How can a binder grip a surface that mixes exposed charges, small polar groups and scattered hydrophobic patches? Covering a polar group costs it its water, so the binder must offer a partner in return while fitting nonpolar side chains around it. This is the problem posed by a largely helical site on chloramphenicol acetyltransferase from Cytophagales, and the binder here is a nanobody. Every structure and binding effect described below comes from prediction, and none from measurement.

Target sequence: MGYKYLNIEKWSRKDHFLFFSKFEEPFFGICSRVDCTKAIQTCKNNGYSFFQFYLHACLQAVNSIIDFRYRIQEGKVLVYDEIGASSTVNRPNGTFGFSYIPFERDFIQFSSQTTTILEEVRNSKELLPSGSADNVIHFSVLPWLDFTSVSHARPFSAEDSCPKITIGKVIEHNGKSSFAVSIHAHHALMDGYHIGLFVEAFQNQLDS

Starting nanobody: EVQLVESGGGLVQAGGSLRLSCVASGIILSLSAMAWYRQPPGNERDWVATIESGRPFYADSVKGRFTVSRDNAKNTLYLQMNSLEPEDTATYYCWDGDDGIWGQGTLVTVSS

Backbone model:
């Protein structure tokens, strides 16, 4: 298991952690928009899956910001070395399944592993083919909606601190392409500042 | 508007070949996970083949006989079906897994 405990007593956000940990609804949500024009062109030129490309870009951004690697467990804060994705996957019967997609820094290796995982989930009838884990972001795509905001169904659980990231419909206008990105995060672990860092890193990764 | 239109179905004798086509409009086919499914008469819809990031995958029942491919310039997905058997008789559907969109299907009938 690749994690360490955060020393909360020396953490600059100790008081914020204690304050927001008392909230019944501690998640906050921010919706932003990113340009995917270059990402689409890169995928067309190389034969890449666009979904896998932007999921990889998202995980690169997540893994570059330590606060996105924090998780709450039994009143303690874990810092994971690496964060993967628990992603929704469309199924042919109009439902969805969940996949666990580990992170790989090299995109080609990531894409090879992810393609195999997605194929298994698409043809499985189980909702959760792999067990639950908290070293993930919860990743979903609403390819039919150019949304302006998102809210999530969440169980009442003190243990859910995984960020929730949702990608909207690709919109093309005047030769540029973009999509909405919604980020919901546990406020005990981060603030809007960290979401701003994420959006900037994600944009940079989409353009690289 | 996103559309997938299949063609190439028909009646063929056992041992014969057919090539199915699926032309996409409103999307760039190469960016998506694309698949072929089939529904035999009176049965559930079964997976046949997928192509994603240039990698093909096949159901065991069609391995070595069927080939999935695509032509990005024509925005078209193909299913080459060789050594056809009566059990391959079905309506064949194209599916865009990323967008959750189906084509209307093309009927393949394999006679003995």
């Amino acid at each position: 298991m690749g994690y360490k405990y955060l020393n909360i007593e020396k953490w600059s956000r100790k008081d914020h952690f204690l304050f927001f940990s008392k909230f019944e609804e501690p998640f906050f949500g921010i919706c932003s928009r990113v340009d995917c024009t270059k990402a689409i062109q890169t995928c067309k030129n190389n034969g890449y899956s666009f979904f896998q490309f932007y999921l990889h870009a998202c995980l690169q951004a997540v893994n570059s910001i330590i606060d996105f690697r924090y998780r709450i467990q039994e009143g303690k804060v874990l810092v994971y070395d690496e964060i993967g994705a628990s992603s929704t996957v469309n199924r042919p019967n109009g439902t969805f399944g969940f996949s666990y997609i580990p992170f790989e820094r090299d995109f080609i290796q990531f894409s090879s592993q992810t393609t195999t995982i997605l194929e298994e989930v698409r043809n499985s009838k189980e909702l959760l083919p792999s067990g639950s884990a908290d070293n993930v972001i919860h990743f979903s795509v609403l390819p039919w909606l150019d949304f302006t905001s998102v809210s999530h169904a969440r169980p009442f659980s003190a243990e859910d601190s995984c960020p929730k990231i949702t990608i909207g419909k690709v919109i093309e206008h005047n030769g540029k392409s973009s999509f909405a990105v919604s980020i919901h995060a546990h406020h005990a672990l981060m603030d809007g500042y960290h979401i701003g860092l994420f959006v900037e890193a994600f944009q940079n990764q989409l353009d690289s | 508007e996103v559309q997938l239109v299949e063609s190439g179905g028909g009646l063929v004798q056992a041992g014969g070949s057919l090539r199915l086509s699926c032309v996409a409009s409103g999307i760039i086919l190469s960016l998506s996970a694309m698949a072929w499914y089939r529904q035999p008469p009176g049965n559930e819809r079964d997976w046949v083949a997928t192509i994603e990031s240039g990698r093909p995958f096949y159901a065991d029942s069609v391995k070595g006989r069927f080939t999935v491919s695509r032509d990005n310039a024509k925005n078209t997905l193909y299913l080459q079906m060789n050594s056809l058997e009566p059990e391959d008789t079905a309506t064949y559907y194209c599916w865009d897994g990323d967008d959750g969109i189906w084509g209307q299907g093309t009927l393949v009938t394999v006679s003995s």

Residues are numbered sequentially along each chain, without an antibody numbering scheme. Substitutions are always in the binder, and each variant is built on and compared with the running best, initially the starting nanobody.

Q: What does D99N do in CDR3?

A: It is predicted to be helpful, and the variant becomes the running best. Both aspartate and asparagine hydrogen-bond to target W144 through their backbone, so the contacts do not explain the gain. One possibility is that a neutral amide is easier to accommodate than a charge beside the nonpolar target residues P143 and W144.

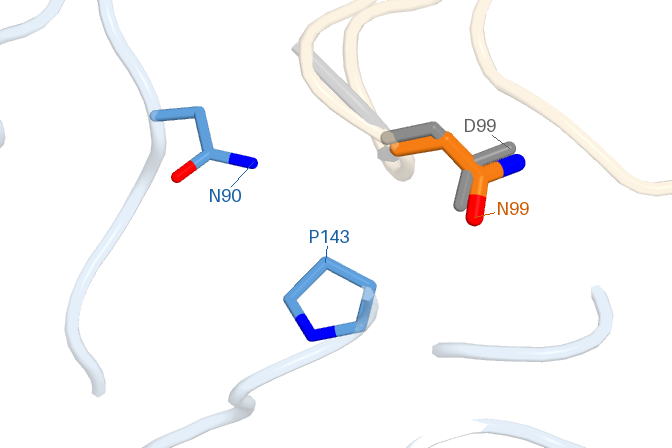
D99N is shown with target N90 and P143, with the old side chain gray, the new one orange and target residues blue. These views use one predicted model apiece and draw its polar contacts as dashes; a bond that most other predictions lack is treated as absent in the text.

Q: How does S30G, in CDR1, fare?

A: This variant is a far poorer predicted binder. Serine and glycine alike only graze target Y48. Elsewhere, binder S53 gains a hydrogen bond to target S111, while binder N99 loses its bond to target W144. Glycine may loosen the loop, but the local contacts offer no clear cause.

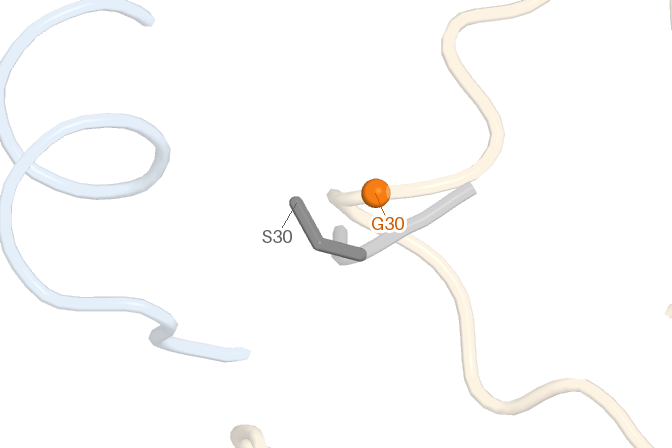
S30G is shown, with no target residue near enough to draw.

Q: What follows from D98T in CDR3?

A: The substitution is predicted to be very harmful. Threonine keeps the backbone hydrogen bond to target N90 but cannot form the aspartate's salt bridge with target R122. The lost charge pairing may contribute, as may the strain of fitting a branched side chain into this loop.

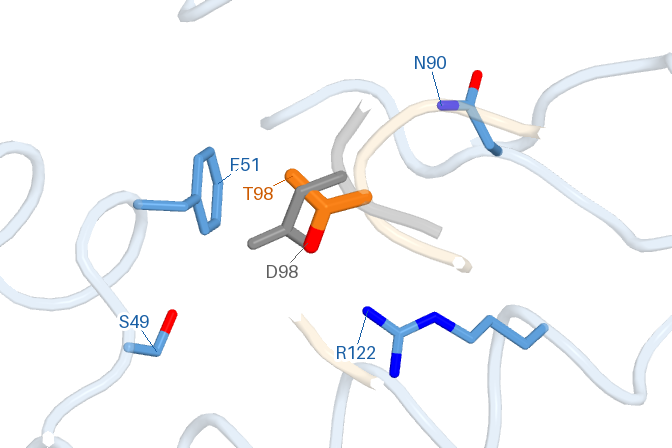
D98T is shown with target S49, F51, N90 and R122.

Q: What happens with L31N in CDR1?

A: The result is a poorer predicted binder. Leucine lies against target C43, K44 and F50 and makes a backbone-to-backbone hydrogen bond with F50. Asparagine trades all this for a bond to the backbone of target G47. Binder L29 and S30 take over contacts with F50 and C43, but binder I28 leaves target K44, and binder T50 and E52 lose hydrogen bonds. The patch appears to favor a hydrophobic side chain.

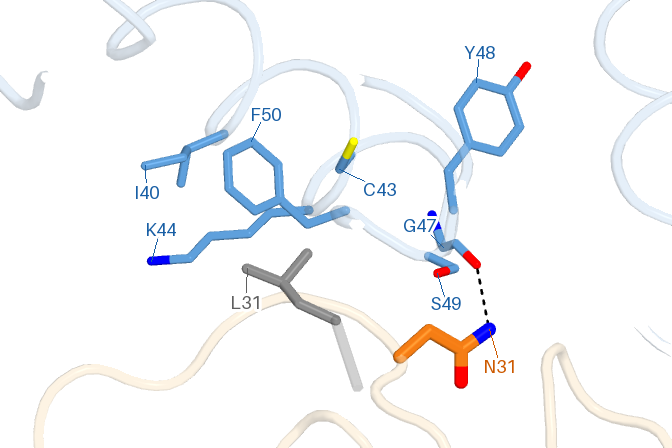
L31N is shown with nearby target residues, including C43, K44, G47 and F50.

Q: How does F57L, in CDR2, compare?

A: It is a better predicted binder and becomes the running best, carrying D99N forward. Leucine covers target T115 and E119, as phenylalanine did. Around it, binder W47 hydrogen-bonds to target E119, and binder E52 and S53 gain contacts with target Q52. The smaller side chain may let its neighbors settle against the helices.

Some contacts disappear, including the salt bridge from binder D98 to target R122. That bridge is evidently dispensable here, so it may not be the whole explanation for D98T.

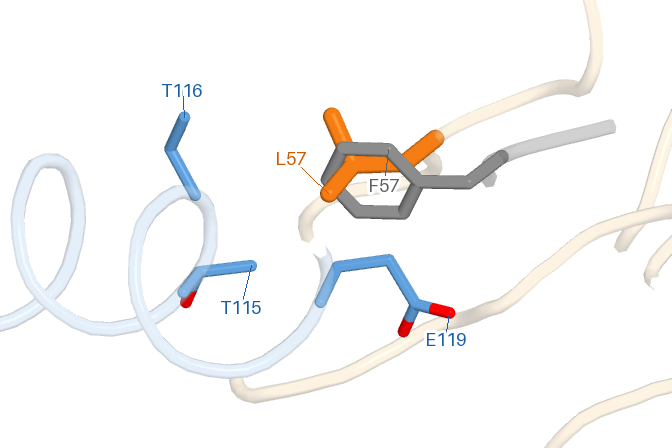
F57L is shown with target T115, T116 and E119.

Q: What is the effect of L31V in CDR1?

A: It is predicted to be harmful. Valine keeps the contacts with target C43, K44 and F50, including the backbone bond, although binder L57 loses touch with target T115. Hydrophobic character alone seems insufficient, and leucine's longer reach probably fills the patch better.

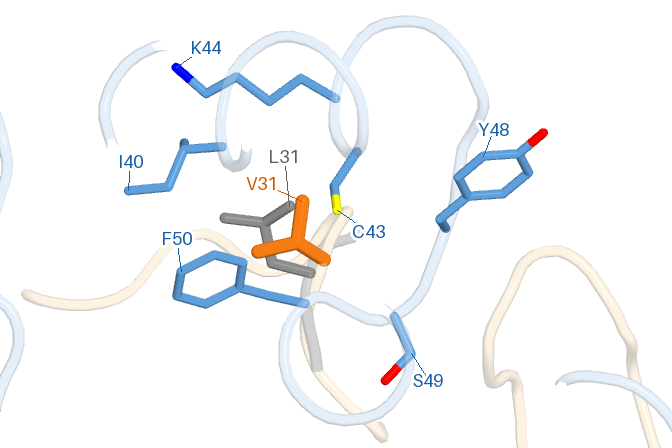
L31V is shown with nearby target residues, including I40, C43, K44 and F50.

Q: What does L57W do in CDR2?

A: It gives a much poorer predicted binder. Leucine touches target T115 and E119, whereas tryptophan touches only T115. Binder W47 loses contact with target N123, and binder E52 and S53 lose contacts with target Q52, although the salt bridge from binder D98 returns. With leucine ahead of both phenylalanine and tryptophan, the likely lesson is that bulk here disturbs the surrounding fit.

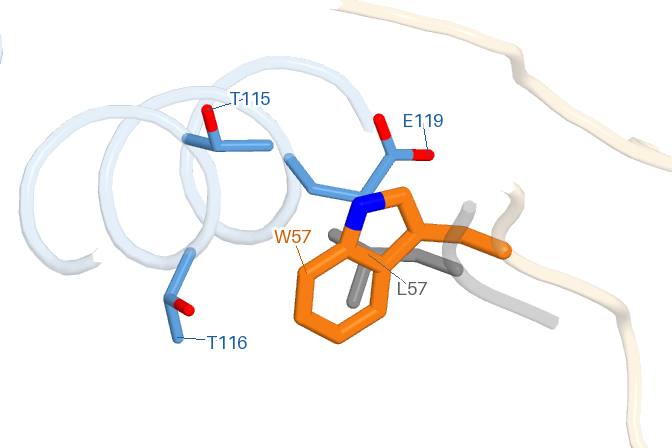
L57W is shown with target T115, T116 and E119.

Q: How does L31N + S53N, spanning CDR1 and CDR2, fare?

A: The pair is predicted to be very harmful. In the running best, L31 occupies the hydrophobic patch, and S53 hydrogen-bonds to target Q52, S111 and the backbone of S49. The variant cannot be placed reliably on the target, so its contacts are unknown. L31N was already unfavorable alone, and the share due to S53N cannot be separated.

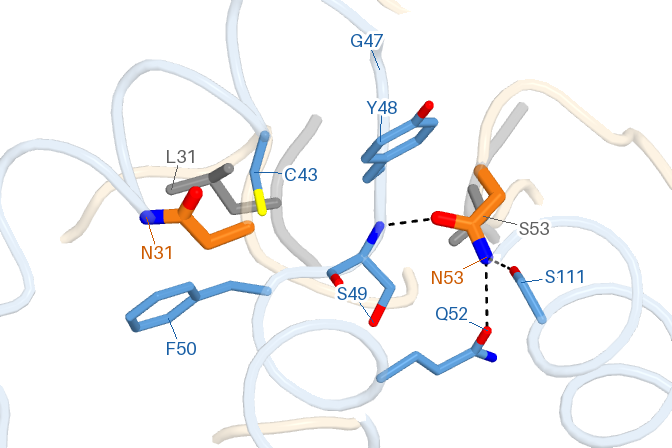
L31N + S53N is shown with nearby target residues, including C43, S49, F50, Q52 and S111.

Q: What comes of R55N in CDR2?

A: This variant is a poorer predicted binder. Arginine rests against target S112 and T115. Asparagine keeps those contacts and adds hydrogen bonds to target S111 and T115, while the backbone of binder E52 also bonds to T115. The contacts do not account for the decline, though new hydrogen bonds on an exposed surface may do little more than replace bonds to water.

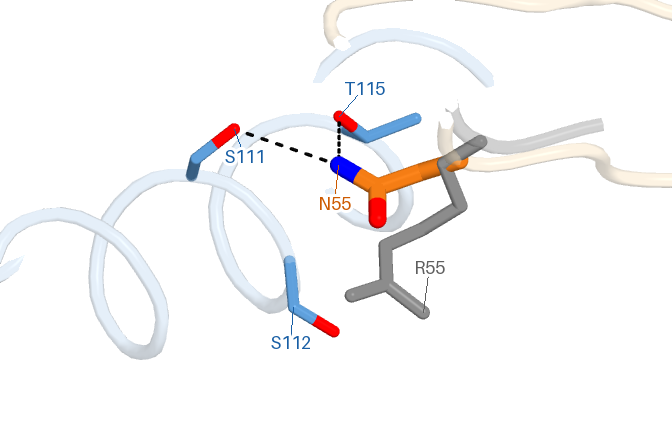
R55N is shown with target S111, S112 and T115.

Q: What happens with T50D + R55Y in CDR2?

A: The combination is predicted to be severely harmful. Binder T50 had touched and hydrogen-bonded to target E119, and binder R55 had lain along target S112 and T115. No dependable binding geometry emerges for the variant. An aspartate facing E119 could cause repulsion, but neither substitution is tested alone.

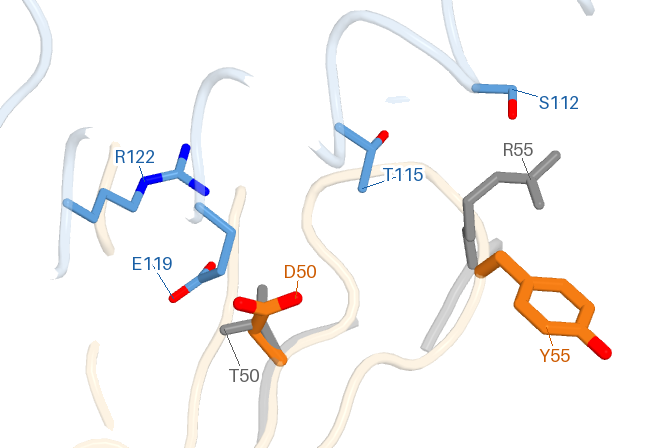
T50D + R55Y is laid onto the earlier design's pose, with target S112, T115, E119 and R122.

Q: How does T50I, in CDR2, compare?

A: It is predicted to be harmful. Isoleucine contacts target E119 and R122 but lacks the hydroxyl through which threonine bonds to E119. Covering a carboxylate without offering it a donor probably costs more than the added contact returns.

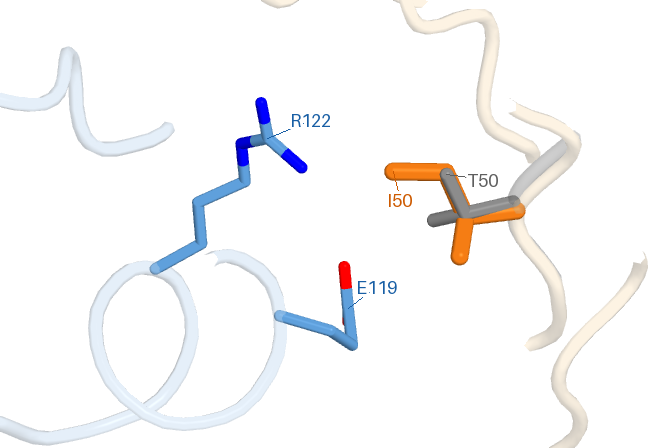
T50I is shown with target E119 and R122.

Q: What does S53G + N99F do across CDR2 and CDR3?

A: The variant is a better predicted binder and becomes the running best, with F57L retained. Glycine gives up serine's hydrogen bonds to target S49, Q52 and S111 and only skims target G47, Y48 and S49. Phenylalanine keeps the backbone bond to target W144 and adds contact with target P143.

An aromatic ring against proline is a plausible source of the gain, and glycine may ease the CDR2 turn. Because they arrive together, neither can be given the credit.

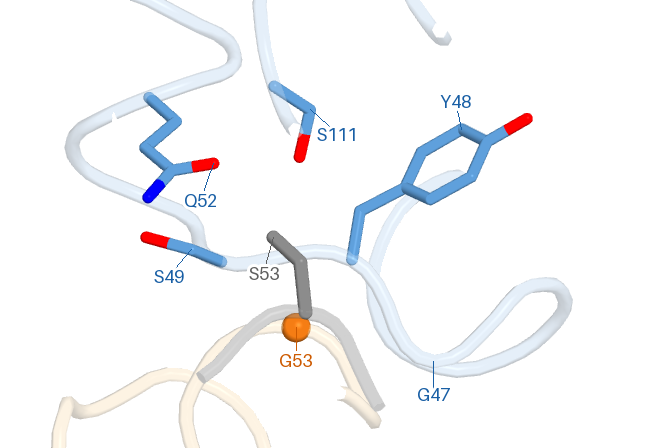
S53G is shown with target G47, Y48, S49, Q52 and S111.

Q: What is the effect of E52H in CDR2?

A: It is predicted to be very harmful. Glutamate touches and hydrogen-bonds to target Q52 and forms a salt bridge with target R122. Histidine keeps the Q52 interactions and adds similar ones with target S49, but loses the bridge. This suggests that the negative charge is worth more here than extra neutral contacts.

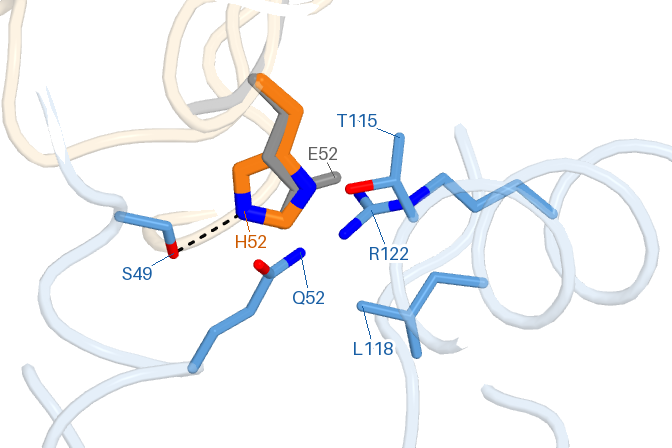
E52H is shown with target S49, Q52, T115, L118 and R122.

Q: How does I28D + R55N, in CDR1 and CDR2, fare?

A: The pair makes a poorer predicted binder. Aspartate replaces isoleucine's nonpolar contact with target K44 by a salt bridge. Arginine had been touching target S111, S112 and T115 and bonding to the backbone of target I108, while asparagine reaches only T115. Binder L31 also shifts from target C43 toward I40, and framework R70 loses its bond to target G47. Since R55N was unfavorable alone in an earlier design, the value of I28D remains unresolved.

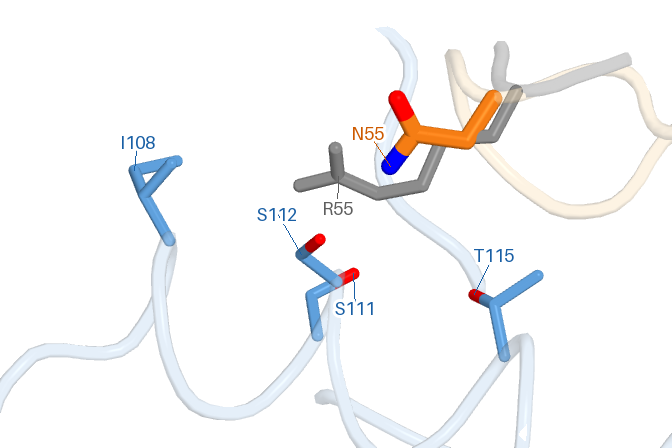
R55N is shown with target I108, S111, S112 and T115.

Q: What follows from E52I in CDR2?

A: This is a far poorer predicted binder. Isoleucine lies against target T115 and E119, giving up both the hydrogen bond to target Q52 and the salt bridge with target R122. Binder W47 also loses hold of E119, and binder R55 of T115. Histidine and isoleucine differ greatly yet both lack the carboxylate, which strengthens the inference that this position needs it.

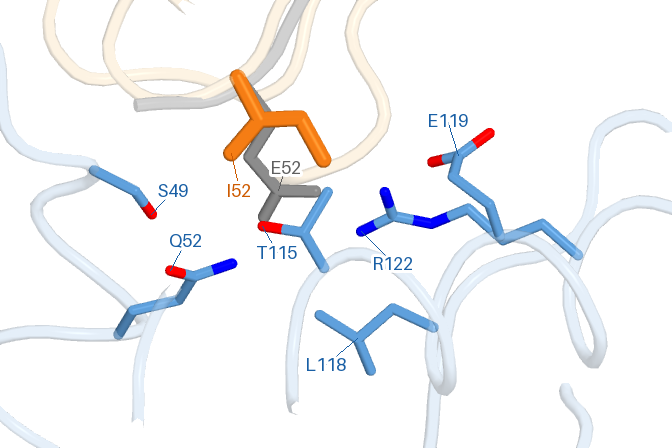
E52I is shown with nearby target residues, including Q52, T115, E119 and R122.

Q: What happens with S30D + G97A, in CDR1 and CDR3?

A: Together they are predicted to be very harmful. Serine had only brushed target Y48, and aspartate is similarly marginal near target K44 and Y48. Alanine keeps glycine's backbone bond to target N90 and adds contact with target R122. Binder L31 gains contact with target I40, while binder R70 loses its bond to target G47. The new methyl may crowd R122, or aspartate may disturb CDR1, but this variant cannot distinguish the two.

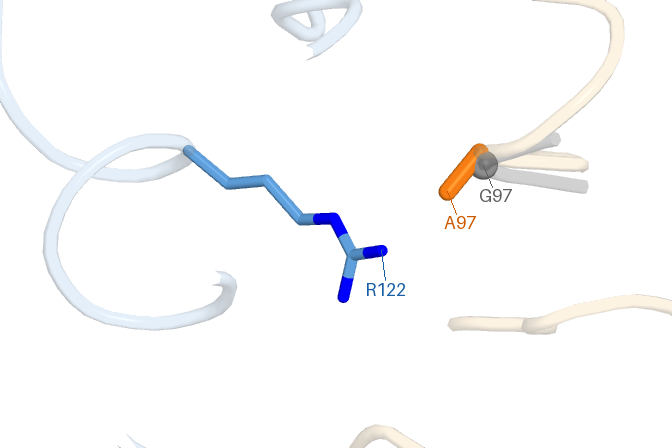
G97A is shown with target R122.

Q: What does S30D + G54R do across CDR1 and CDR2?

A: It yields a much poorer predicted binder. Aspartate makes only slight contact with target K44. Where glycine merely grazed target G47, arginine lies against it and hydrogen-bonds to the backbones of G47 and K44. Other gains include a salt bridge from binder E44 to target K125.

However, binder I28 leaves target K44, and binder L31 loses its contact with target C43 and its backbone bond with target F50. Unseating CDR1 probably outweighs the gains, although neither substitution is isolated.

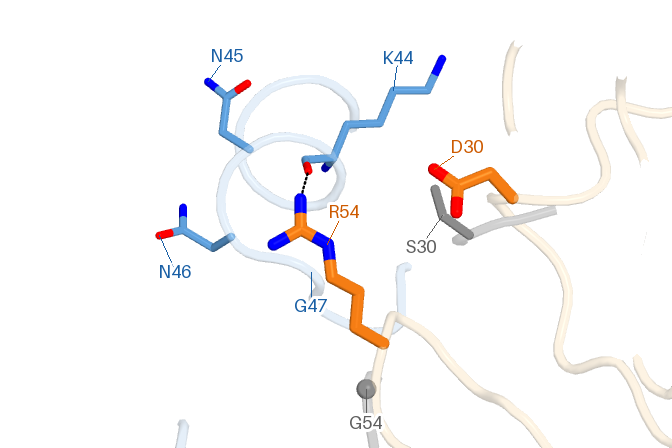
S30D + G54R is shown with target K44, N45, N46 and G47.

The overall best is the design produced by S53G + N99F, which differs from the start by S53G + F57L + D99F. It is a far better predicted binder than the starting nanobody, and its interface is modelled with confidence.

Final nanobody: EVQLVESGGGLVQAGGSLRLSCVASGIILSLSAMAWYRQPPGNERDWVATIEGGRPLYADSVKGRFTVSRDNAKNTLYLQMNSLEPEDTATYYCWDGDFGIWGQGTLVTVSS

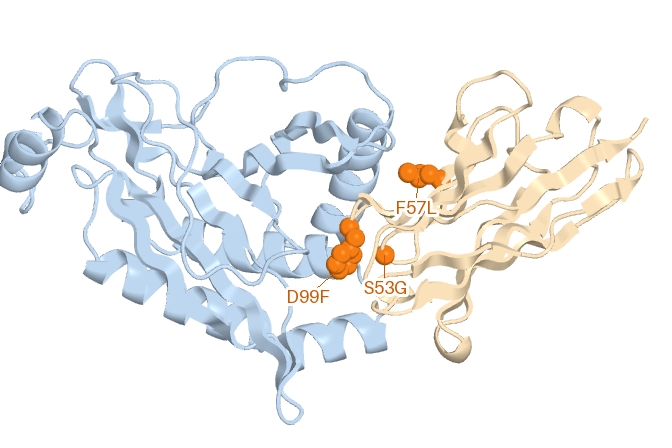
The whole final complex is shown with the target pale blue, the binder pale orange and the side chains that differ from the start as orange spheres.

On the target's helices, the predictions favor a close match of size and polarity. Binder L31 covers target C43, K44 and F50, with I28 alongside, and leucine does better there than valine or asparagine. Binder position 52 favors glutamate, facing target Q52 and R122. Position 50 favors a small donor such as threonine for target E119, position 57 a leucine over T115 and E119, and position 55 a long arginine along target S111 to T115.

Along the neighboring strand and loops, the predicted interface relies on binder Y37, W95 and W102 around target P92, with W47 against target E119 and N123 nearby. The backbones of binder G97 and D98 bond to target N90, and aspartate is preferred to threonine at 98. Position 99 appears to favor an uncharged residue, with phenylalanine against target P143 and glycine at 53 as the best combination tried.

The predictions argue against aromatic bulk at 57, removing the carboxylate at 52 or the hydroxyl at 50, and shortening 31 or 55. They also favor keeping binder S30, G54 and G97, though the evidence for the two glycines comes only from paired substitutions. An added hydrogen bond or salt bridge does not by itself make a better predicted binder, especially when existing hydrophobic contacts are lost along the way.